Client: An exposed leucine on a target helix sits in the middle of this site, ringed by glutamines and arginines. The target is a mycobacterial DUF732 domain-containing protein, and the binder is a nanobody.

Target: MRTYVAILGYIMVGFTLAFHGAPTAQADEDSFVRSVQSLGFPQAPTNLKSIAQSACYYVKLNRDPDEVLGRIIRMTRAEPEQGRQFFRLAVDEFCPEFHGVAG

Starting nanobody: QVQLVESGGGLAQAGGSLRLSCAASGRTSSIYSMAWFRQPPGKEREFVAAGIWSKGSTYYADSVKGRFTISRDNAKNTVYLQMNSLKPEDTAVYYCAALLESGSGSNPYEFYWGQGTQVTVSS

This is the structural model for those sequences.
């Protein structure tokens, strides 16, 4: 680990300082959580991840994107545009093959 | 492309107050929101508060509602966190964060951190 000081430097630029290495799938999910919290979603991380994963579940079942957005708004109490921002980030994190479905 | 510098941390007594500042520089015209996070000793970083630049809307973690206020200086790209009724549980490194609109259709946001400022609240 001491011989990889430069790796820690890269992590500082792109993510919060990680003690031991390269970003993981968990680190990407933590970045998602911080982004949506900064958009005005103050819920706990586990709640936000669950809502996002649920949105992707229904997208994969070919549910109407407007219905999926409506569920996000109800579960988070968000304003409509705020809910759409959440939906975009959720798709890009958890089901990126459906990029654009959220509008 | 955005640099964030926090200041105003320090030592406070329980029941006291502190005001944190976060000055943004660089590509500040793309800032969509500014937020505060904190990392208590031995815990993961957690959300504290956010403010949406264009709408003035503010959002708070339940643990700080009614005690902390996020605000902004319209003339300076600076966000503040007024922390009142401080508790020992508020002891943490406080980080400013910025969410920028990228203008790209593929990833609409970029996220930037400050370096943090220590807040210590003693009993």

Consultant: That is the target's Leu39. Numbering runs sequentially along each chain, with no antibody scheme. All structures and outcomes here are computed, not measured. Each step is compared with the working design, the best so far, which stays unless a step beats it.

Client: What does F111Q in CDR3 do?

Consultant: It is predicted to bind far more weakly. Phe111 lies against the target's Arg34 and Ser35, whereas the glutamine variant has no reliable pose. A polar amide probably covers that arginine's hydrocarbon stem poorly.

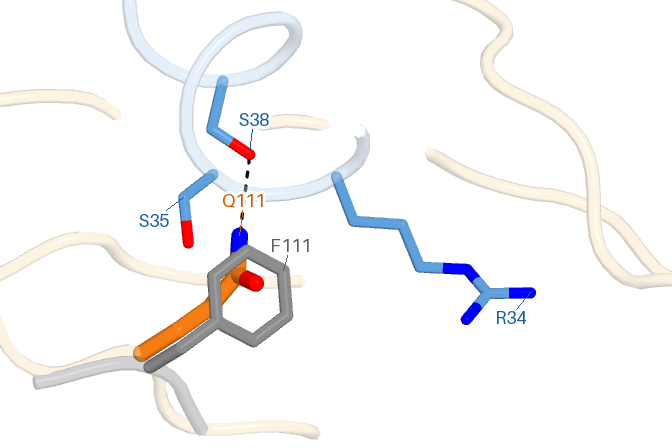
F111Q by target Arg34, Ser35 and Ser38, with the old side chain gray, the new one orange and target residues blue. Only one of the repeated predictions is pictured each time, with dashes for its possible hydrogen bonds; the text counts only contacts that most of the models share.

Client: And Y109H, in the same loop?

Consultant: Again, much weaker predicted binding, with no dependable placement. Tyr109 touches target Leu39 and Leu89 and hydrogen-bonds to Gln85. Histidine is likely too polar for those leucines.

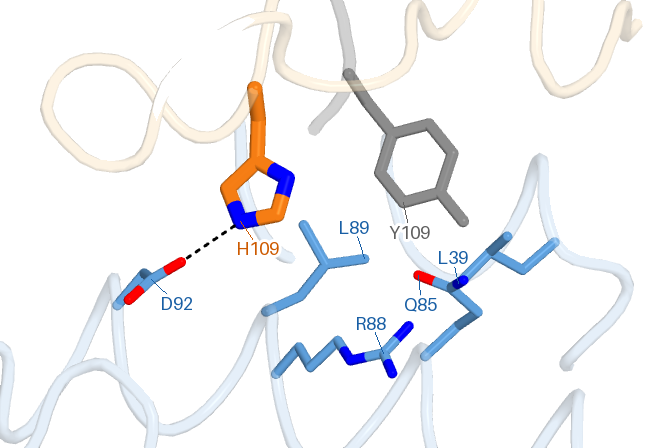
Y109H near target Leu39, Gln85 and Leu89.

Client: Take S33Y in CDR1, Y59N in CDR2 and F111K together.

Consultant: The trio is predicted to bind much more weakly, and its pose is uncertain. It risks Ser33's hydrogen bond to the target's Ser38 backbone and Tyr59's to target Gln82, and may bring a positive charge near Arg34. The blame cannot be divided.

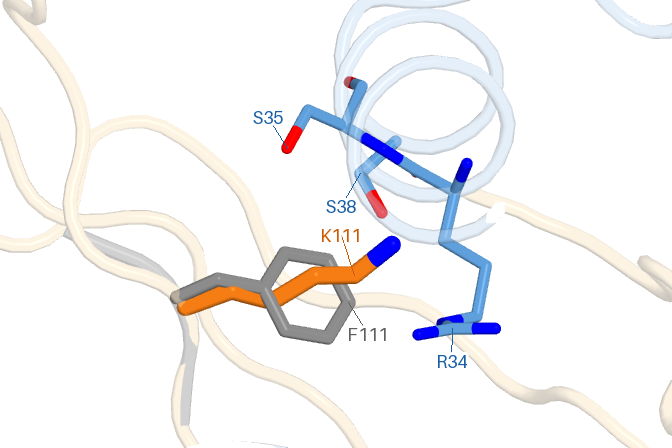
F111K, overlaid on the earlier pose, by target Arg34 and Ser35.

Client: How about Y32R in CDR1 with F111L?

Consultant: This pair is predicted to bind more tightly and becomes the working design. Arg32 gives up tyrosine's packing on target Leu39, still hydrogen-bonds to Gln85 and adds a salt bridge to Glu81. Leu111 keeps a hydrophobic contact with target Arg34, which also gains a hydrogen bond from the backbone of framework Arg45. Either swap could be responsible.

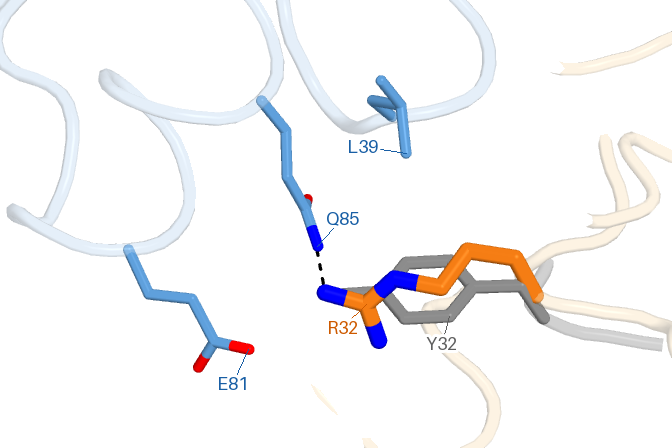
Y32R among target Leu39, Glu81 and Gln85.

Client: Then R32D with Y59L?

Consultant: Far weaker binding is predicted, in a different pose. Asp32 now pairs with target Tyr58 and Arg71, and Leu59 leaves Gly40 and Gln82 for Leu61. Target Glu81 may repel the reversed charge.

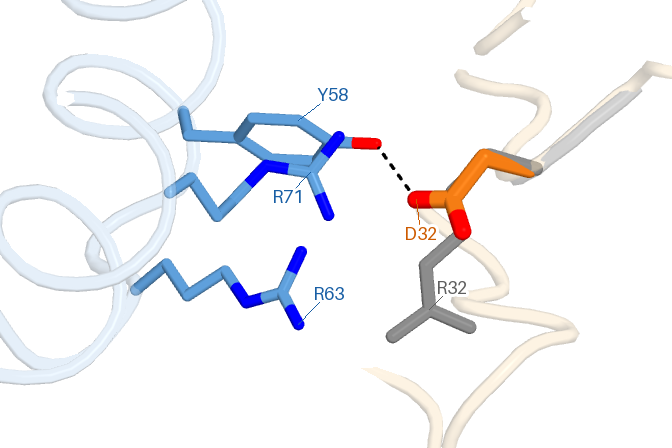
R32D, with the old binder overlaid on the new pose, near target Tyr58 and Arg71.

Client: What about Y59F, S106Q and Y109I?

Consultant: They are predicted to bind much more weakly. Phe59 still touches target Gly40 but has no hydroxyl for Gln82. Ile109 contacts target Gln85 and Leu89 but loses Leu39. Both tyrosine hydrogen bonds vanish, as does Arg32's to Gln85, which perhaps outweighs Gln106's new backbone bond to target His99.

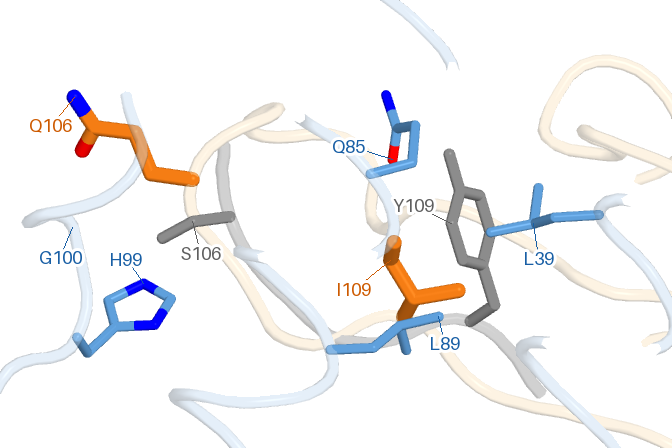
Y109I and S106Q near target Gln85, Leu89 and His99.

Client: And R32H, Y59T and Y109L?

Consultant: Predicted binding is tighter, so all three enter the working design. His32 forgoes the salt bridge and rests on target Gln85. Thr59 trades the Gln82 hydrogen bond for one to the target's Gly40 backbone. Leu109 leaves target Leu39 and packs along Gln85, Arg88 and Leu89, while binder Ser33 picks up Leu39 and a second bond to Ser38. Smaller side chains may let the loops settle closer, though no single swap earns the credit.

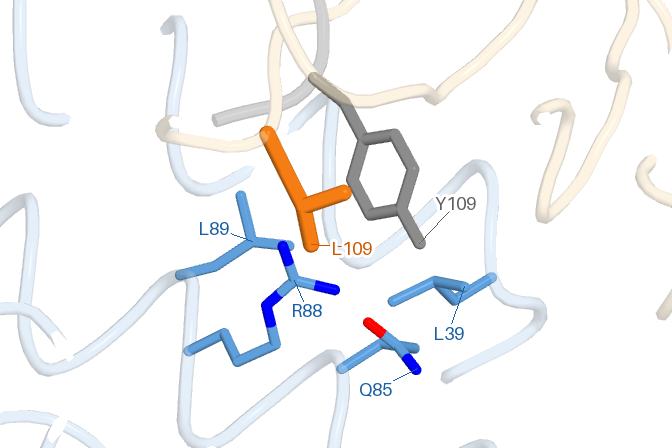
Y109L beside target Leu39, Gln85, Arg88 and Leu89.

Client: What happens with L99Y, E101W and P108K in CDR3?

Consultant: The variant is predicted to bind far more weakly and finds no convincing pose. The step replaces Leu99 against target Ser35 and Leu39, Glu101's salt bridge to Arg88, and Pro108 against Asp92 and His99. Crowding, lost charge pairing or a looser loop could each contribute.

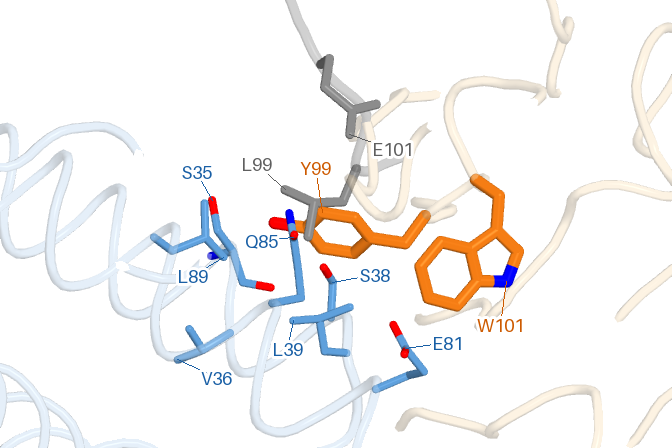
L99Y and E101W near target Ser35, Leu39 and Gln85.

Client: S33Y with E101Y?

Consultant: A large loss of predicted affinity, with no trustworthy pose. Tyrosine probably cannot fit where Ser33 bonds twice to target Ser38, and it lacks Glu101's charge for pairing with target Arg88.

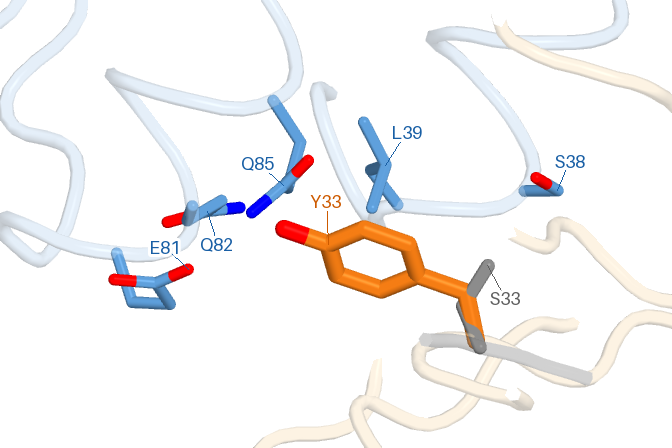
S33Y, overlaid on the earlier pose, by target Ser38 and Leu39.

Client: N107S, L109Q and L111D?

Consultant: That combination is predicted to bind much more weakly, and its placement is unresolved. Asn107 bonds to target Arg88 through its backbone, which serine could also do. The likelier cost is putting polar groups where leucines cover target Leu89 and Arg34.

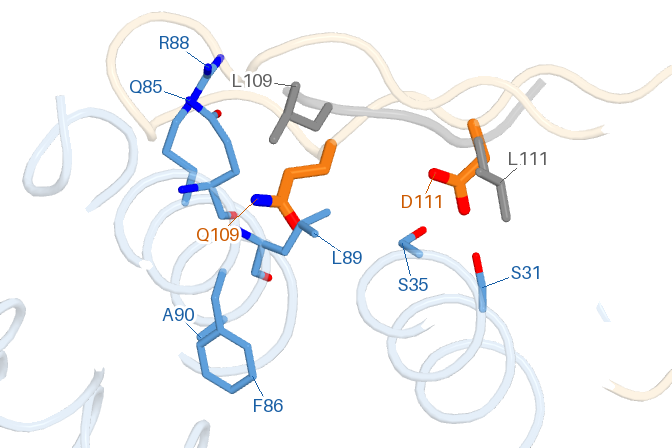
L109Q and L111D, overlaid on the earlier pose, near target Ser35, Arg88 and Leu89.

Client: And N107S alone?

Consultant: It is predicted to bind more tightly and joins the working design. Ser107 makes the same backbone bond to target Arg88, so the contacts do not explain the gain. It does point to the leucine swaps as the previous step's problem.

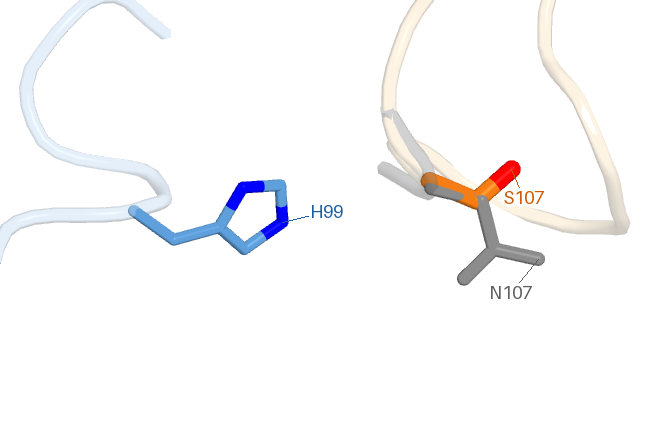
N107S near target His99.

Client: How do I52D in CDR2 and S107T fare?

Consultant: Binding is predicted to be far weaker, without a credible pose. Ile52 sits against target Leu39 and Gln82, where burying a carboxylate would be costly. Threonine's branching might also disturb the loop that bonds to target Arg88.

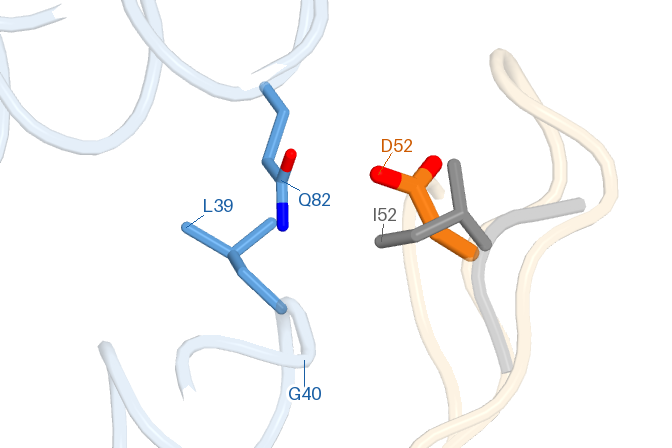
I52D, overlaid on the earlier pose, by target Leu39, Gly40 and Gln82.

Client: What about L109F?

Consultant: This swap alone is predicted to bind much more weakly. The ring reaches target Leu39 but leaves Arg88, and the pose shifts. Binder His32 loses Gln85, while Ser33 loses Leu39 and one bond to Ser38. The extra bulk seems to displace CDR1.

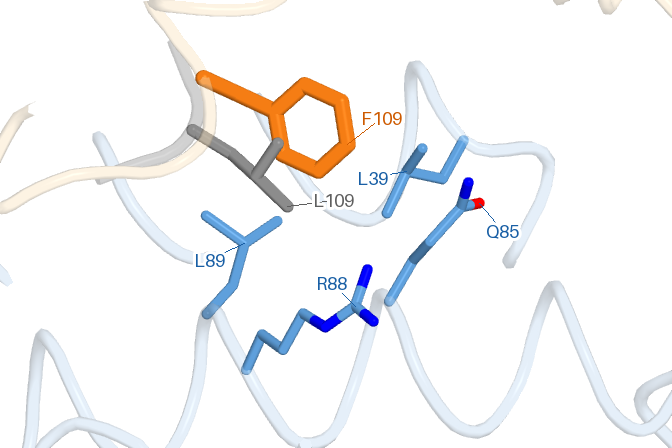
L109F among target Leu39, Gln85, Arg88 and Leu89.

Client: H32N with S106Q?

Consultant: Predicted affinity drops sharply. Asn32 hydrogen-bonds to target Gln85 where histidine packed, and Gln106 keeps serine's backbone bond to target His99. These modest changes leave so large a drop unexplained.

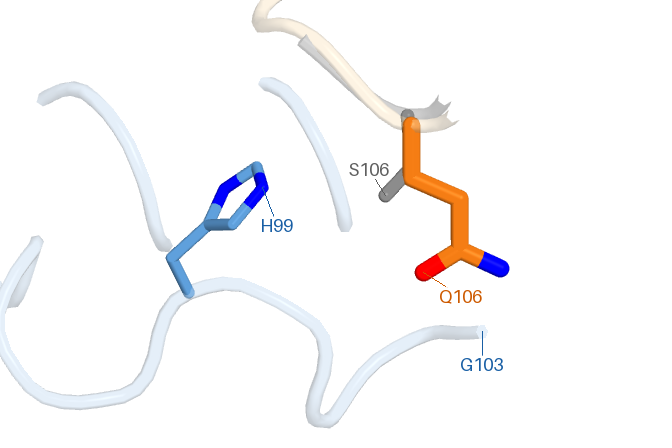
S106Q, with the old binder overlaid on the new pose, near target His99 and Gly103.

Client: Suppose H32Y and L109Y restore the original tyrosines?

Consultant: The result is predicted to bind far more weakly. Both rings touch target Leu39 and Tyr109 regains its Gln85 bond, but the pose moves. Binder Ser33 loses the same contacts as with Phe109, and Leu99 loses target Leu89. Again, bulk may prevent the closer fit.

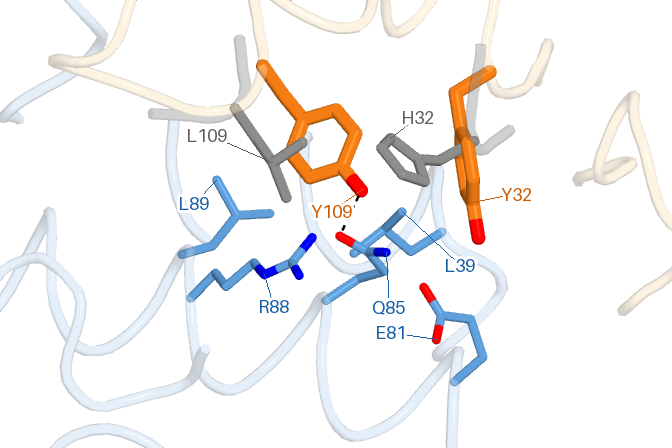
H32Y and L109Y around target Leu39, Gln85 and Leu89.

Client: L99D with L109I?

Consultant: Much weaker predicted binding, and no settled pose. Leu99 spans target Ser35, Leu39 and Leu89, a largely greasy patch ill suited to aspartate. Isoleucine may also fit worse than Leu109, but its effect is not isolated.

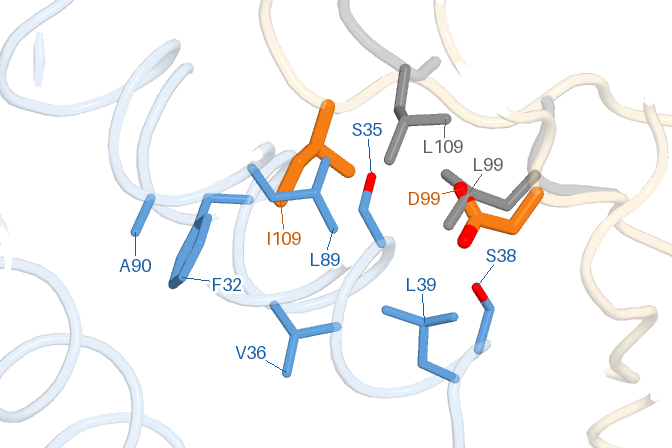
L99D and L109I, overlaid on the earlier pose, near target Ser35, Leu39 and Leu89.

Client: And T59H with L111W?

Consultant: These are predicted to bind far more weakly, with the pose left in doubt. Histidine removes the hydroxyl that bonds to target Gly40, and tryptophan may be too large for Leu111's place against Arg34 and Ser35.

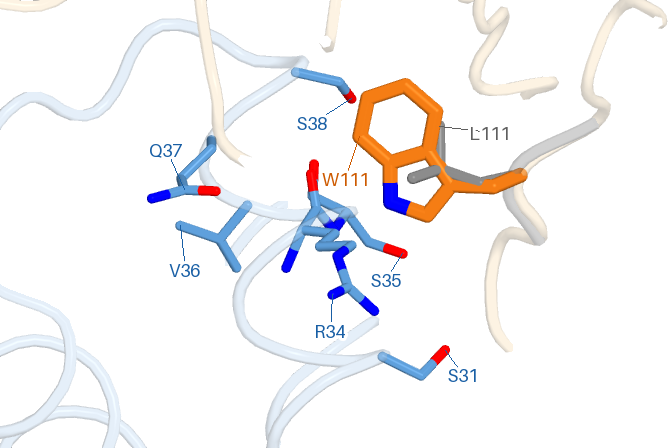
L111W, overlaid on the earlier pose, by target Arg34 and Ser35.

Client: Which design comes out best?

Consultant: The one carrying Y32H, Y59T, N107S, Y109L and F111L. It is predicted to bind far more tightly than the start, with a confidently modelled interface.

Final nanobody: QVQLVESGGGLAQAGGSLRLSCAASGRTSSIHSMAWFRQPPGKEREFVAAGIWSKGSTTYADSVKGRFTISRDNAKNTVYLQMNSLKPEDTAVYYCAALLESGSGSSPLELYWGQGTQVTVSS

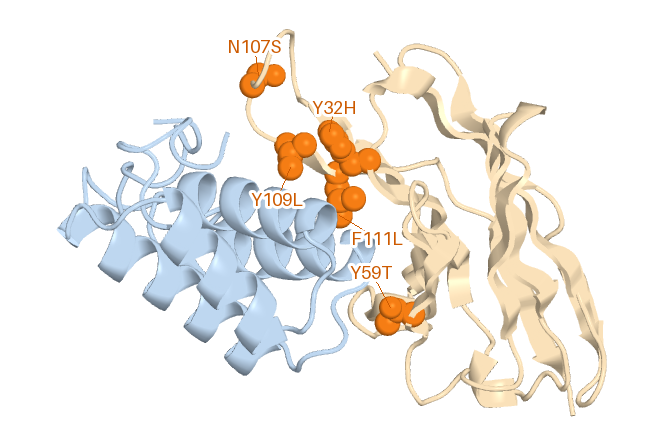
The final complex, with the target pale blue, the binder pale orange and side chains that differ from the start as orange spheres.

Client: So what does this target want from a binder?

Consultant: The predictions favor medium-sized hydrophobic side chains over its helices: binder Ile52 and Leu99 on Leu39, Leu109 on Gln85, Arg88 and Leu89, and Leu111 on Arg34 and Ser35, with framework Phe37 and Trp113 also covering Arg34.

Around that core they favor small hydroxyl residues, Ser33 for target Ser38 and Thr59 for Gly40. His32 rests on target Gln85, Glu101 pairs with Arg88, and the backbones of Ser106 and Ser107 hold His99 and Arg88.

They disfavor polar or charged swaps at binder positions 52, 99, 109 and 111, tyrosine at 33 and, once the compact fit is established, an aromatic ring at 109. The evidence is firmest at 109 and 111, where single swaps support it; most of the rest is inferred from combined swaps.